The target was a ComEA family DNA-binding protein from a Deltaproteobacteria bacterium.

Target sequence, possibly a single domain: MVAGSGRGAVAAGVAPTDPGRVNLNSASADELARLPGVGPAKAQAIIQRRNEEPFRKPEDLRRVKGIGEKLYDRLKDQITVGEPAPAPKGRGG

Starting nanobody, numbered sequentially along the chain: QVQLQESGGGLVQAGGSLRLSCAASGNTFSIYSTGWYRQAPGKEREFVAAIYGKGTTRYADSVKGRFTISRDNAKNTVYLQMNSLKPEDTAVYYCASNTGEYWGQGTQVTVSS

The two are predicted to dock like this:
Amino acid sequence: MVAGSGRGAVAAGVAPTDPGRVNLNSASADELARLPGVGPAKAQAIIQRRNEEPFRKPEDLRRVKGIGEKLYDRLKDQITVGEPAPAPKGRGG
Amino acid sequence: QVQLQESGGGLVQAGGSLRLSCAASGNTFSIYSTGWYRQAPGKEREFVAAIYGKGTTRYADSVKGRFTISRDNAKNTVYLQMNSLKPEDTAVYYCASNTGEYWGQGTQVTVSS
Repeated sequence: MVAGSGRGAVAAGVAPTDPGRVNLNSASADELARLPGVGPAKAQAIIQRRNEEPFRKPEDLRRVKGIGEKLYDRLKDQITVGEPAPAPKGRGG
Repeated sequence: QVQLQESGGGLVQAGGSLRLSCAASGNTFSIYSTGWYRQAPGKEREFVAAIYGKGTTRYADSVKGRFTISRDNAKNTVYLQMNSLKPEDTAVYYCASNTGEYWGQGTQVTVSS
């Protein structure tokens, strides 16, 4: 894993798994709910949407109920689409 | 309460095949959107394959063309067919819901050279 400082202090092109961006295909409900304008209800909607079909590009977020153009514009620099690799958790068996 | 149980792991020679199973009990929704992950000693857990509600599949680049994920809803089971196995595929394999909420206990796969 490449750990980079992707905020103003880091050169462009830093690795896509930057902690400052939320991967729509793997993020937990809690991680999603921390996004601006995304509370628990929208976080669950994102998860339900990705359970049907993975996000292929960040713009697909606009197809989630409650997330339109204005909210997407606020989020687009804070999200990414990557492999479905959930963060390590204590909830799994 | 959902429980996921992996099976089908074991020792196999490089170039061989194994089929892993992930059986869900207590909730059919747990296999609706299910993935396989693996963790080798000293390494972080990594994504292997996933199957989604509409039937779309995704694979890590390192396994594309060699592994196939499938789902049998009648048996409440997801499978991972692993062909052309390599020593670097050696790991504990876990199935998990794509929400990350439910995980199996893991099954060991060891590929000898």

Every structure and change in binding here was computed by a model, and none was measured.

## Mutant 1

Following F29L, I31A, G53L and T99V, the complex was predicted to be more stable than with the starting nanobody, and all four mutations were carried forward. In the binder's CDR2, Gly53 had made a backbone-to-backbone hydrogen bond with target Asn51. Leu53 kept it, added another to target Glu52, and packed against both residues. In CDR3, Thr99 had rested on target Ile47, whereas Val99 lay against target Arg50.

In CDR1, position 29 stayed out of steady contact, Ala31 just grazed target Asn51, and the unchanged Ser33 gained a backbone hydrogen bond to that asparagine. The extra contacts plausibly helped, though this mutant could not separate the four mutations.

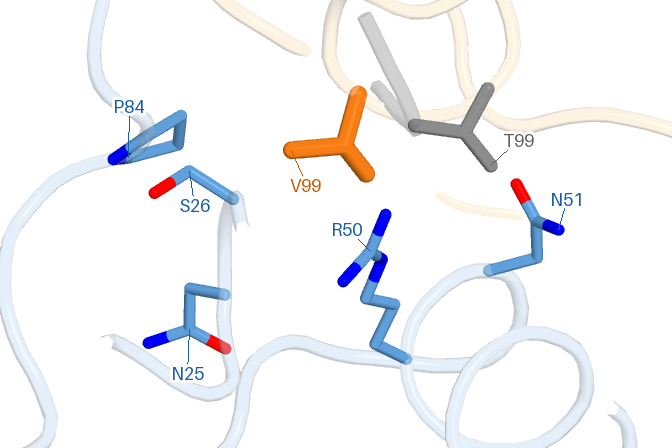
T99V near target Arg50 and Asn51, with the old binder laid onto the new pose, the old side chain gray, the new one orange and target residues blue. These views use one predicted model apiece and draw its polar contacts as dashes; some don't hold up in repeat predictions, and the text doesn't count them.

## Mutant 2

Against the target, the S33E, Y52D, L53I, V99P mutant was predicted to perform far worse than the best design so far. No reliable pose emerged, so only the old contacts offered clues. Binder Ser33 had hydrogen-bonded to target Asn51, and Tyr52 had packed on target Glu53 and Pro54. Replacing them with acids near the target's Glu52 and Glu53 may have caused repulsion.

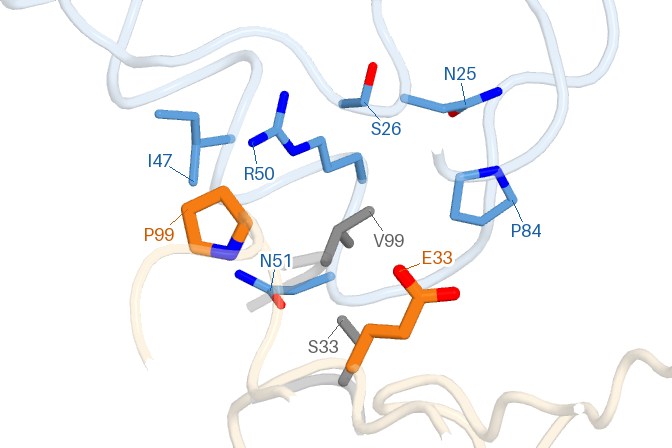
V99P and S33E on the earlier pose, near target Arg50 and Asn51.

## Mutant 3

With Y32F, S33D, T56V and G100S, predicted affinity was much lower, and the model could not place the binder with confidence. Binder Tyr32 and Gly100 had made only glancing contacts, while Thr56 had leaned on target Pro54. An acid again replaced Ser33, but any of the four mutations could have contributed.

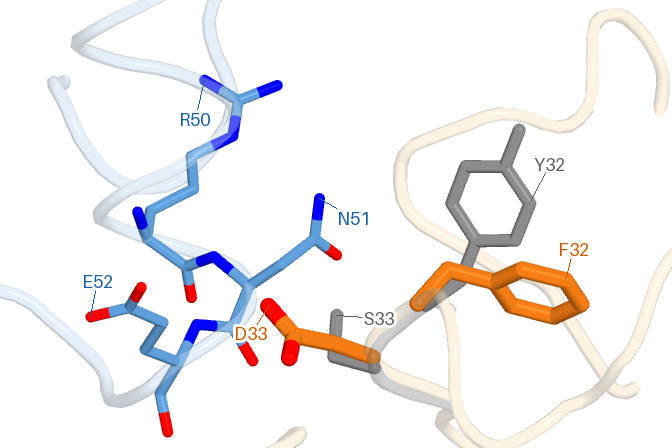
S33D and Y32F on the earlier pose, near target Arg50, Asn51 and Glu52.

## Mutant 4

Under L53S and K54Y, modelled binding was far worse, with no dependable pose. Both CDR2 residues had paired their backbones with the target's and packed on its Glu52. Serine offered less packing surface than leucine, and tyrosine removed a positive charge beside that glutamate, so either could have loosened the loop's hold.

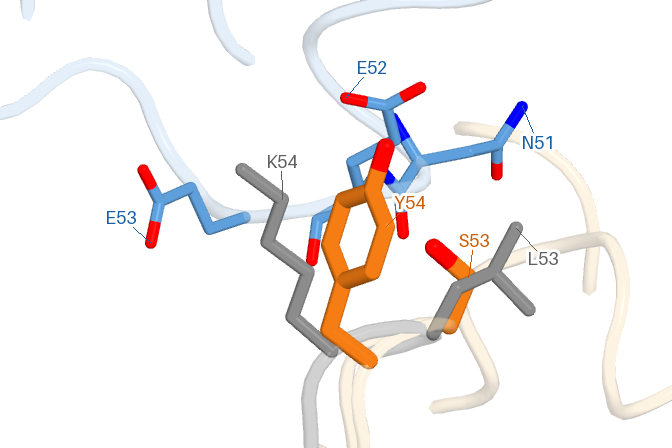
K54Y and L53S on the earlier pose, near target Asn51, Glu52 and Glu53.

## Mutant 5

The prediction for S33Y, L53H, N98H and V99Q suggested much poorer binding, and the pose was uncertain. Binder Ser33, Leu53 and Asn98 had all hydrogen-bonded to target Asn51. Putting three rings around that one small residue may have crowded it, while the binder also gave up the valine that had met target Arg50.

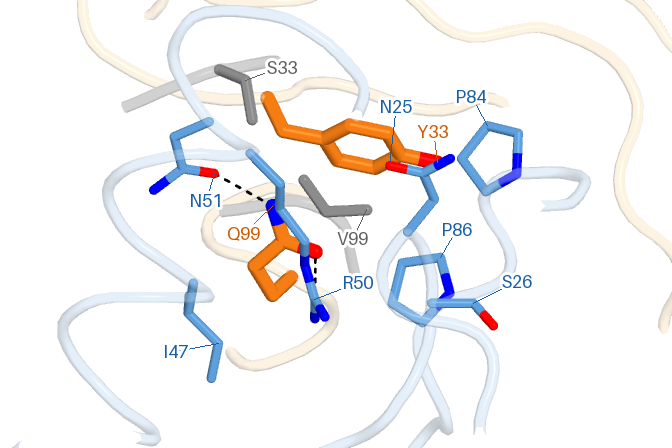
V99Q and S33Y near target Ile47, Arg50 and Asn51.

## Mutant 6

The L53N, V99G mutant lost a great deal of predicted affinity and found no convincing pose. Binder Leu53 had covered target Asn51 and Glu52, and Val99 had covered part of target Arg50. Removing both hydrophobic side chains probably left too little packing.

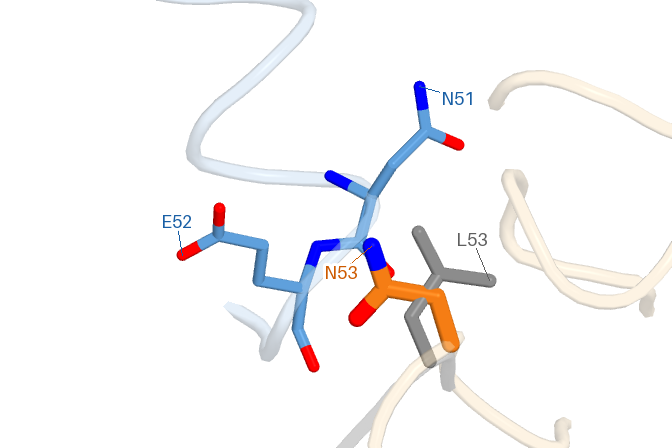
L53N on the earlier pose, near target Asn51 and Glu52.

## Mutant 7

Following E101D, the modelled complex was less stable. Neither acid at this CDR3 position touched the target steadily. Nearby, binder Val99 lost its packing on target Arg50, while Asn98 gained a backbone hydrogen bond to it. The shorter side chain may have acted indirectly, by reshaping the loop.

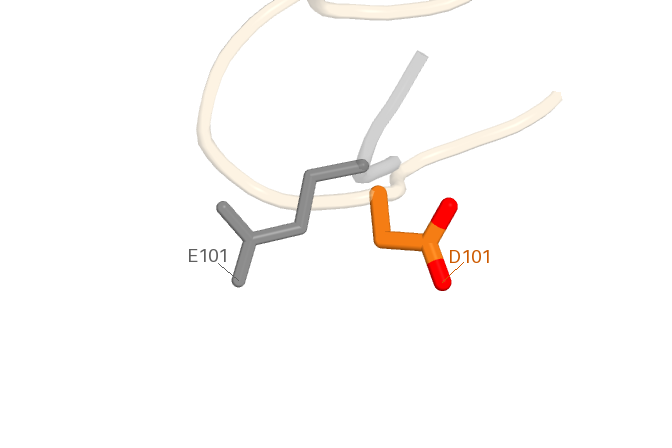
E101D, with no target residue close enough to draw.

## Mutant 8

The L53P, V99L mutant performed far worse in the prediction, leaving no trustworthy pose. Binder Leu53 had made backbone hydrogen bonds to target Asn51 and Glu52. Proline, with its constrained backbone and no amide hydrogen, could have disrupted that pairing, although the larger Leu99 was not tested alone.

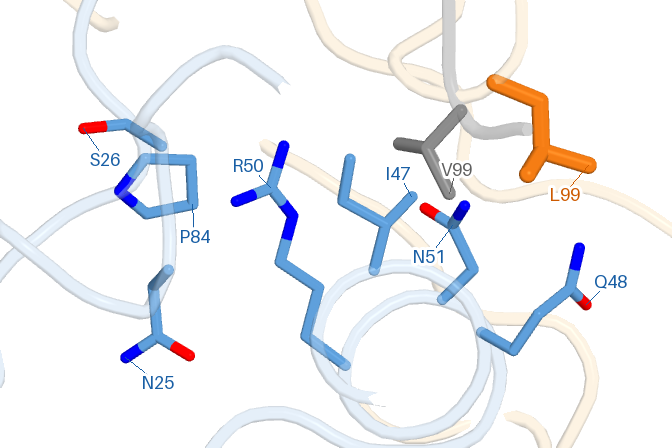
V99L near target Ile47, Arg50 and Asn51.

## Mutant 9

For A31L, S33D, L53M and G100S, computed affinity was far lower, and the binder's placement was unresolved. Three of these binder positions, 31, 33 and 53, had touched target Asn51. Methionine preserved the hydrophobic character of Leu53, but aspartate again brought a charge to position 33. No single cause could be identified.

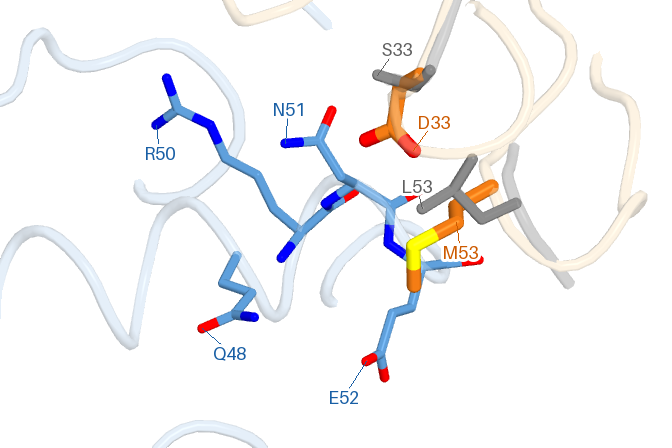
L53M and S33D on the earlier pose, near target Asn51 and Glu52.

## Mutant 10

Under Y52K, K54R, T56W and V99Q, predicted binding was much worse, without a credible pose. Binder Tyr52 and Thr56 had both lain against target Pro54. Trading the first for flexible lysine and the second for bulky tryptophan may have spoiled that fit, however well positive charge might suit the neighboring target glutamates.

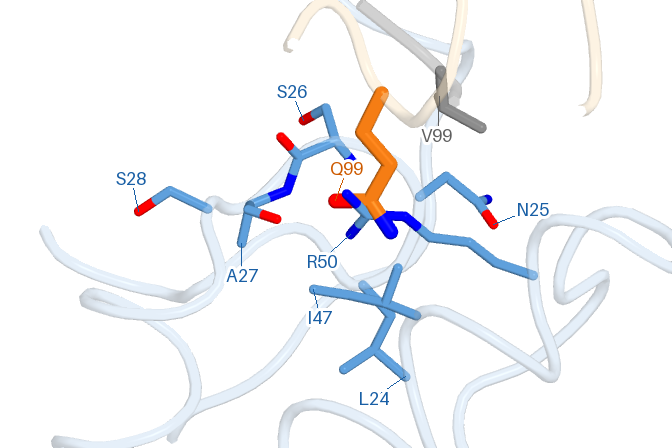
V99Q on the earlier pose, near target Ser26, Ile47 and Arg50.

## Mutant 11

Modelling T28I suggested better binding, and this mutant became the best design so far. Neither threonine nor isoleucine at this CDR1 position made steady contact with the target. Elsewhere, binder Tyr32 gained packing on target Asn51 and Phe47 on target Glu83, while Trp103 lost it on target Ala87. The benefit seemed indirect, perhaps a resettling of CDR1.

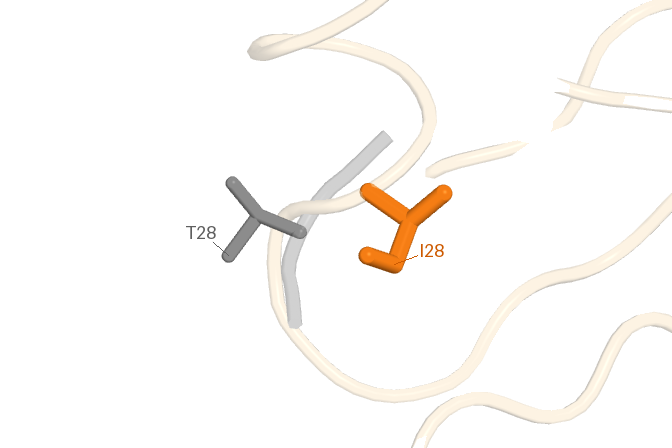
T28I, with no target residue close enough to draw.

## Mutant 12

The Y32S mutant suffered a large loss of predicted affinity. The ring of binder Tyr32 had packed on target Asn51, which serine could scarcely reach. Because this mutation came alone, it argued that a large side chain here helped to enclose the asparagine.

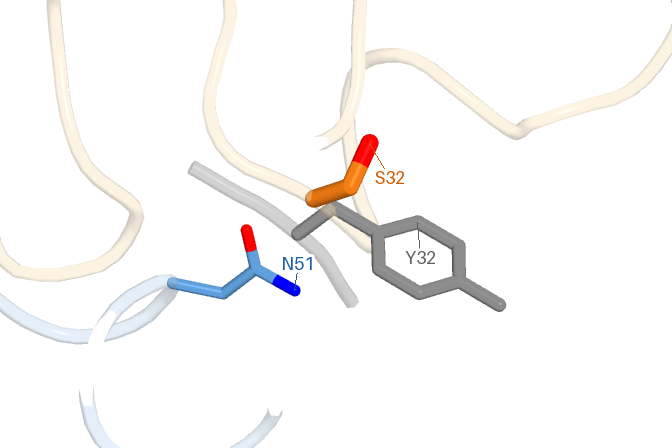
Y32S beside target Asn51.

## Mutant 13

Following S33V and R58S, the complex was predicted to be more stable, and both mutations joined the best design so far. Binder Val33 gave up serine's side-chain hydrogen bond to target Asn51 but kept the backbone bond and the packing. In CDR2, Ser58 only brushed target Pro54, on which arginine had packed.

The pose also shifted, and binder Val99 now lay against target Ser26, Pro84 and Pro86. The new fit may have outweighed the lost contacts, but neither mutation could be credited alone. The serine hydroxyl appeared dispensable, so its loss was unlikely to explain the earlier results with acids or tyrosine at position 33.

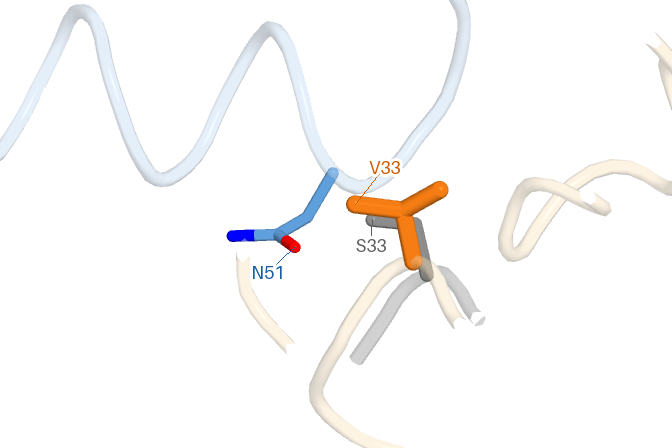
S33V beside target Asn51.

## Mutant 14

Against the target, the V99H mutant was predicted to do far worse. Histidine hydrogen-bonded to the backbone of target Asn25 and packed on target Arg50, abandoning valine's contacts with Ser26 and the two prolines. Binder Tyr37 also lost its hydrogen bond to the backbone of target Pro84, and Trp103 came off target Pro86. A compact, nonpolar side chain apparently suited this spot better than a polar ring.

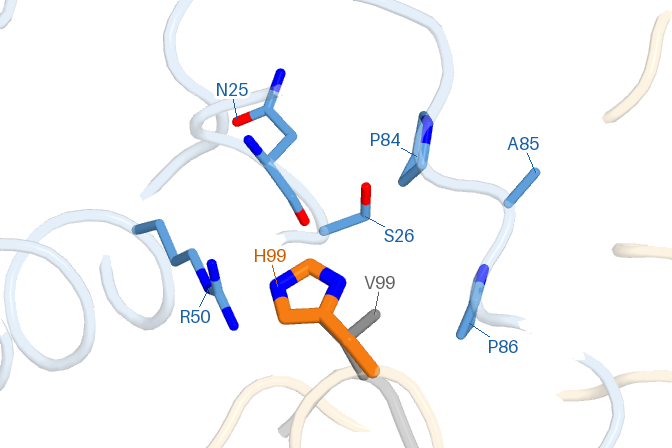
V99H near target Asn25, Arg50, Pro84 and Pro86.

## Mutant 15

With L53G, which restored the starting residue, predicted affinity was lower. Glycine kept both backbone hydrogen bonds to target Asn51 and Glu52 but lost the packing on them, and binder Tyr52 also stopped packing on target Asn51. Leucine's side chain thus seemed to contribute something beyond the backbone pairing.

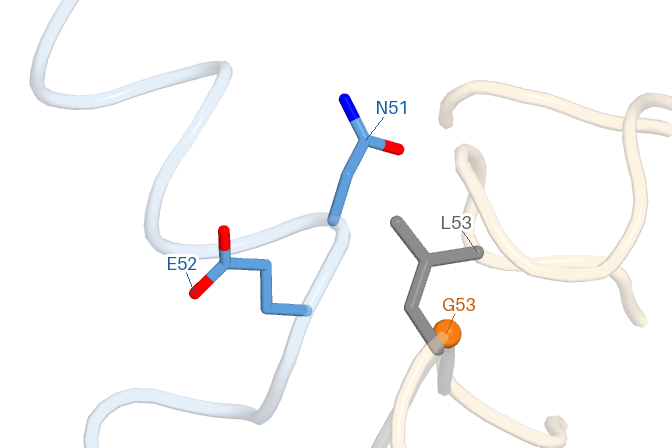
L53G near target Asn51 and Glu52, with the old binder laid onto the new pose.

## Mutant 16

Under N98M, modelled binding was far worse. Binder Asn98 had hydrogen-bonded to target Asn51, whereas methionine packed on target Pro86, and the pose moved. Binder Trp103 gained contact with target Pro88, but Tyr32, Tyr52 and Val99 lost their packing on target Asn51, Arg50 and Ser26, respectively. The polar link had probably helped to hold the interface in register.

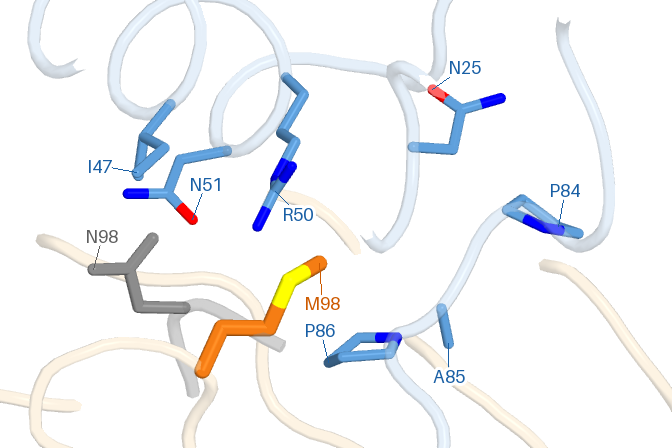
N98M near target Asn51, Pro84 and Pro86.

## Mutant 17

The prediction for G100A suggested poorer binding. Binder Gly100 had grazed target Pro86, and alanine grazed target Gly90 instead, while binder Trp103 lost its packing on Pro86. Even one methyl group may have altered how CDR3 met the target's proline-rich tail.

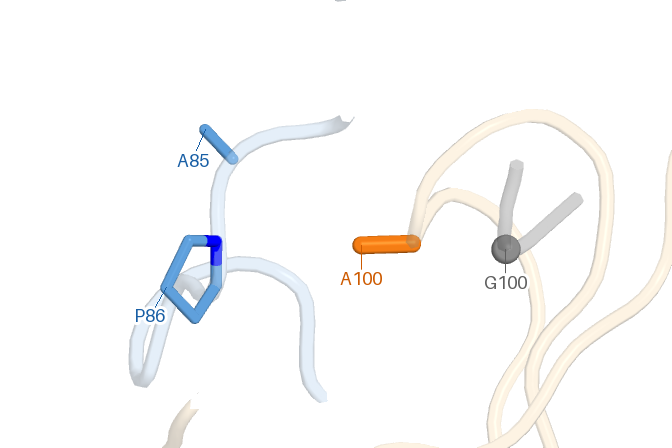
G100A near target Ala85 and Pro86.

## Mutant 18

The V33I, Y52W, N98P, G100L mutant lost much of its predicted affinity and had no well-defined pose. Binder Tyr52 had spanned target Arg50 through Pro54, and both it and Val33 were enlarged. The mutant also removed Asn98 and Gly100, where single substitutions had already proved costly, so the effect of isoleucine or tryptophan remained unknown.

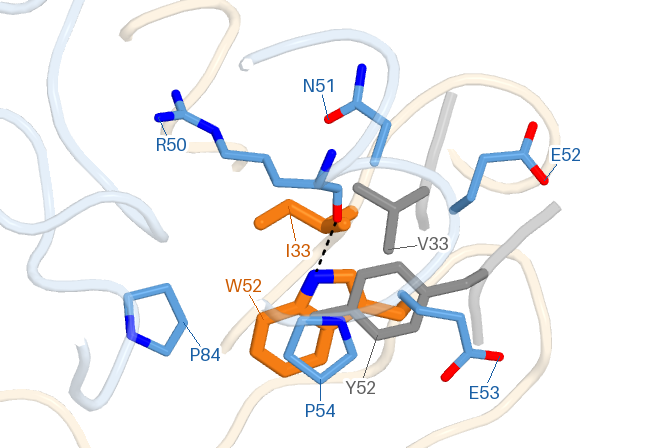
Y52W and V33I near target Arg50 through Pro54.

## What the predictions favor

The best design overall was mutant 13, carrying T28I, F29L, I31A, S33V, G53L, R58S and T99V. It had a confidently modelled interface and was predicted to bind far better than the starting nanobody.

Final sequence: QVQLQESGGGLVQAGGSLRLSCAASGNILSAYVTGWYRQAPGKEREFVAAIYLKGTTSYADSVKGRFTISRDNAKNTVYLQMNSLKPEDTAVYYCASNVGEYWGQGTQVTVSS

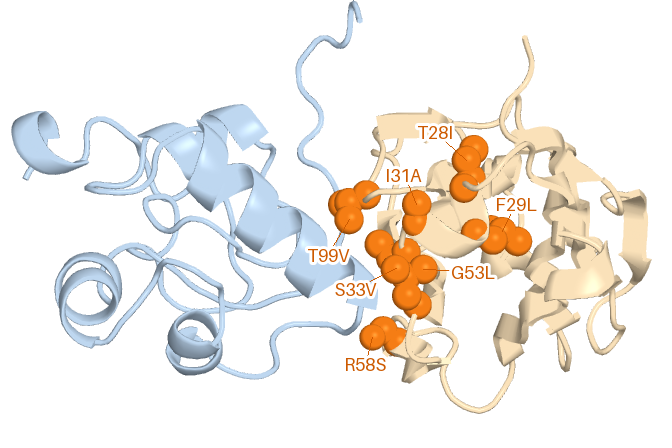
The final complex, with the target pale blue, the binder pale orange and side chains that differ from the start as orange spheres.

The predictions favored a binder that surrounded target Asn51 at the end of its helix. That meant a large ring at binder position 32, a small uncharged residue such as valine at 33, and a hydrogen-bonding asparagine at 98. In CDR2, they favored backbone pairing with target Asn51 and Glu52, reinforced by hydrophobic Leu53. Binder Lys54 added a salt bridge to target Glu52, and Tyr52 and Thr56 covered target Pro54, though these three were never changed singly.

The second patch was the target's tail, from Glu83 to Pro88. Binder framework residues Tyr37, Phe47 and Trp103 offered aromatic surfaces to its prolines, and Glu44 reached target Pro88. Beside them, the predictions favored compact, nonpolar Val99 and flexible Gly100. Away from the contacts, they preferred isoleucine at 28 and glutamate at 101.

The clearest things to avoid were stripping the side chain at binder position 32 or 53, putting a nonpolar residue in place of Asn98, and adding bulk at 99 or 100. Acids at 33 and 52 and proline at 53 also looked unfavorable, but only ever in the company of other mutations.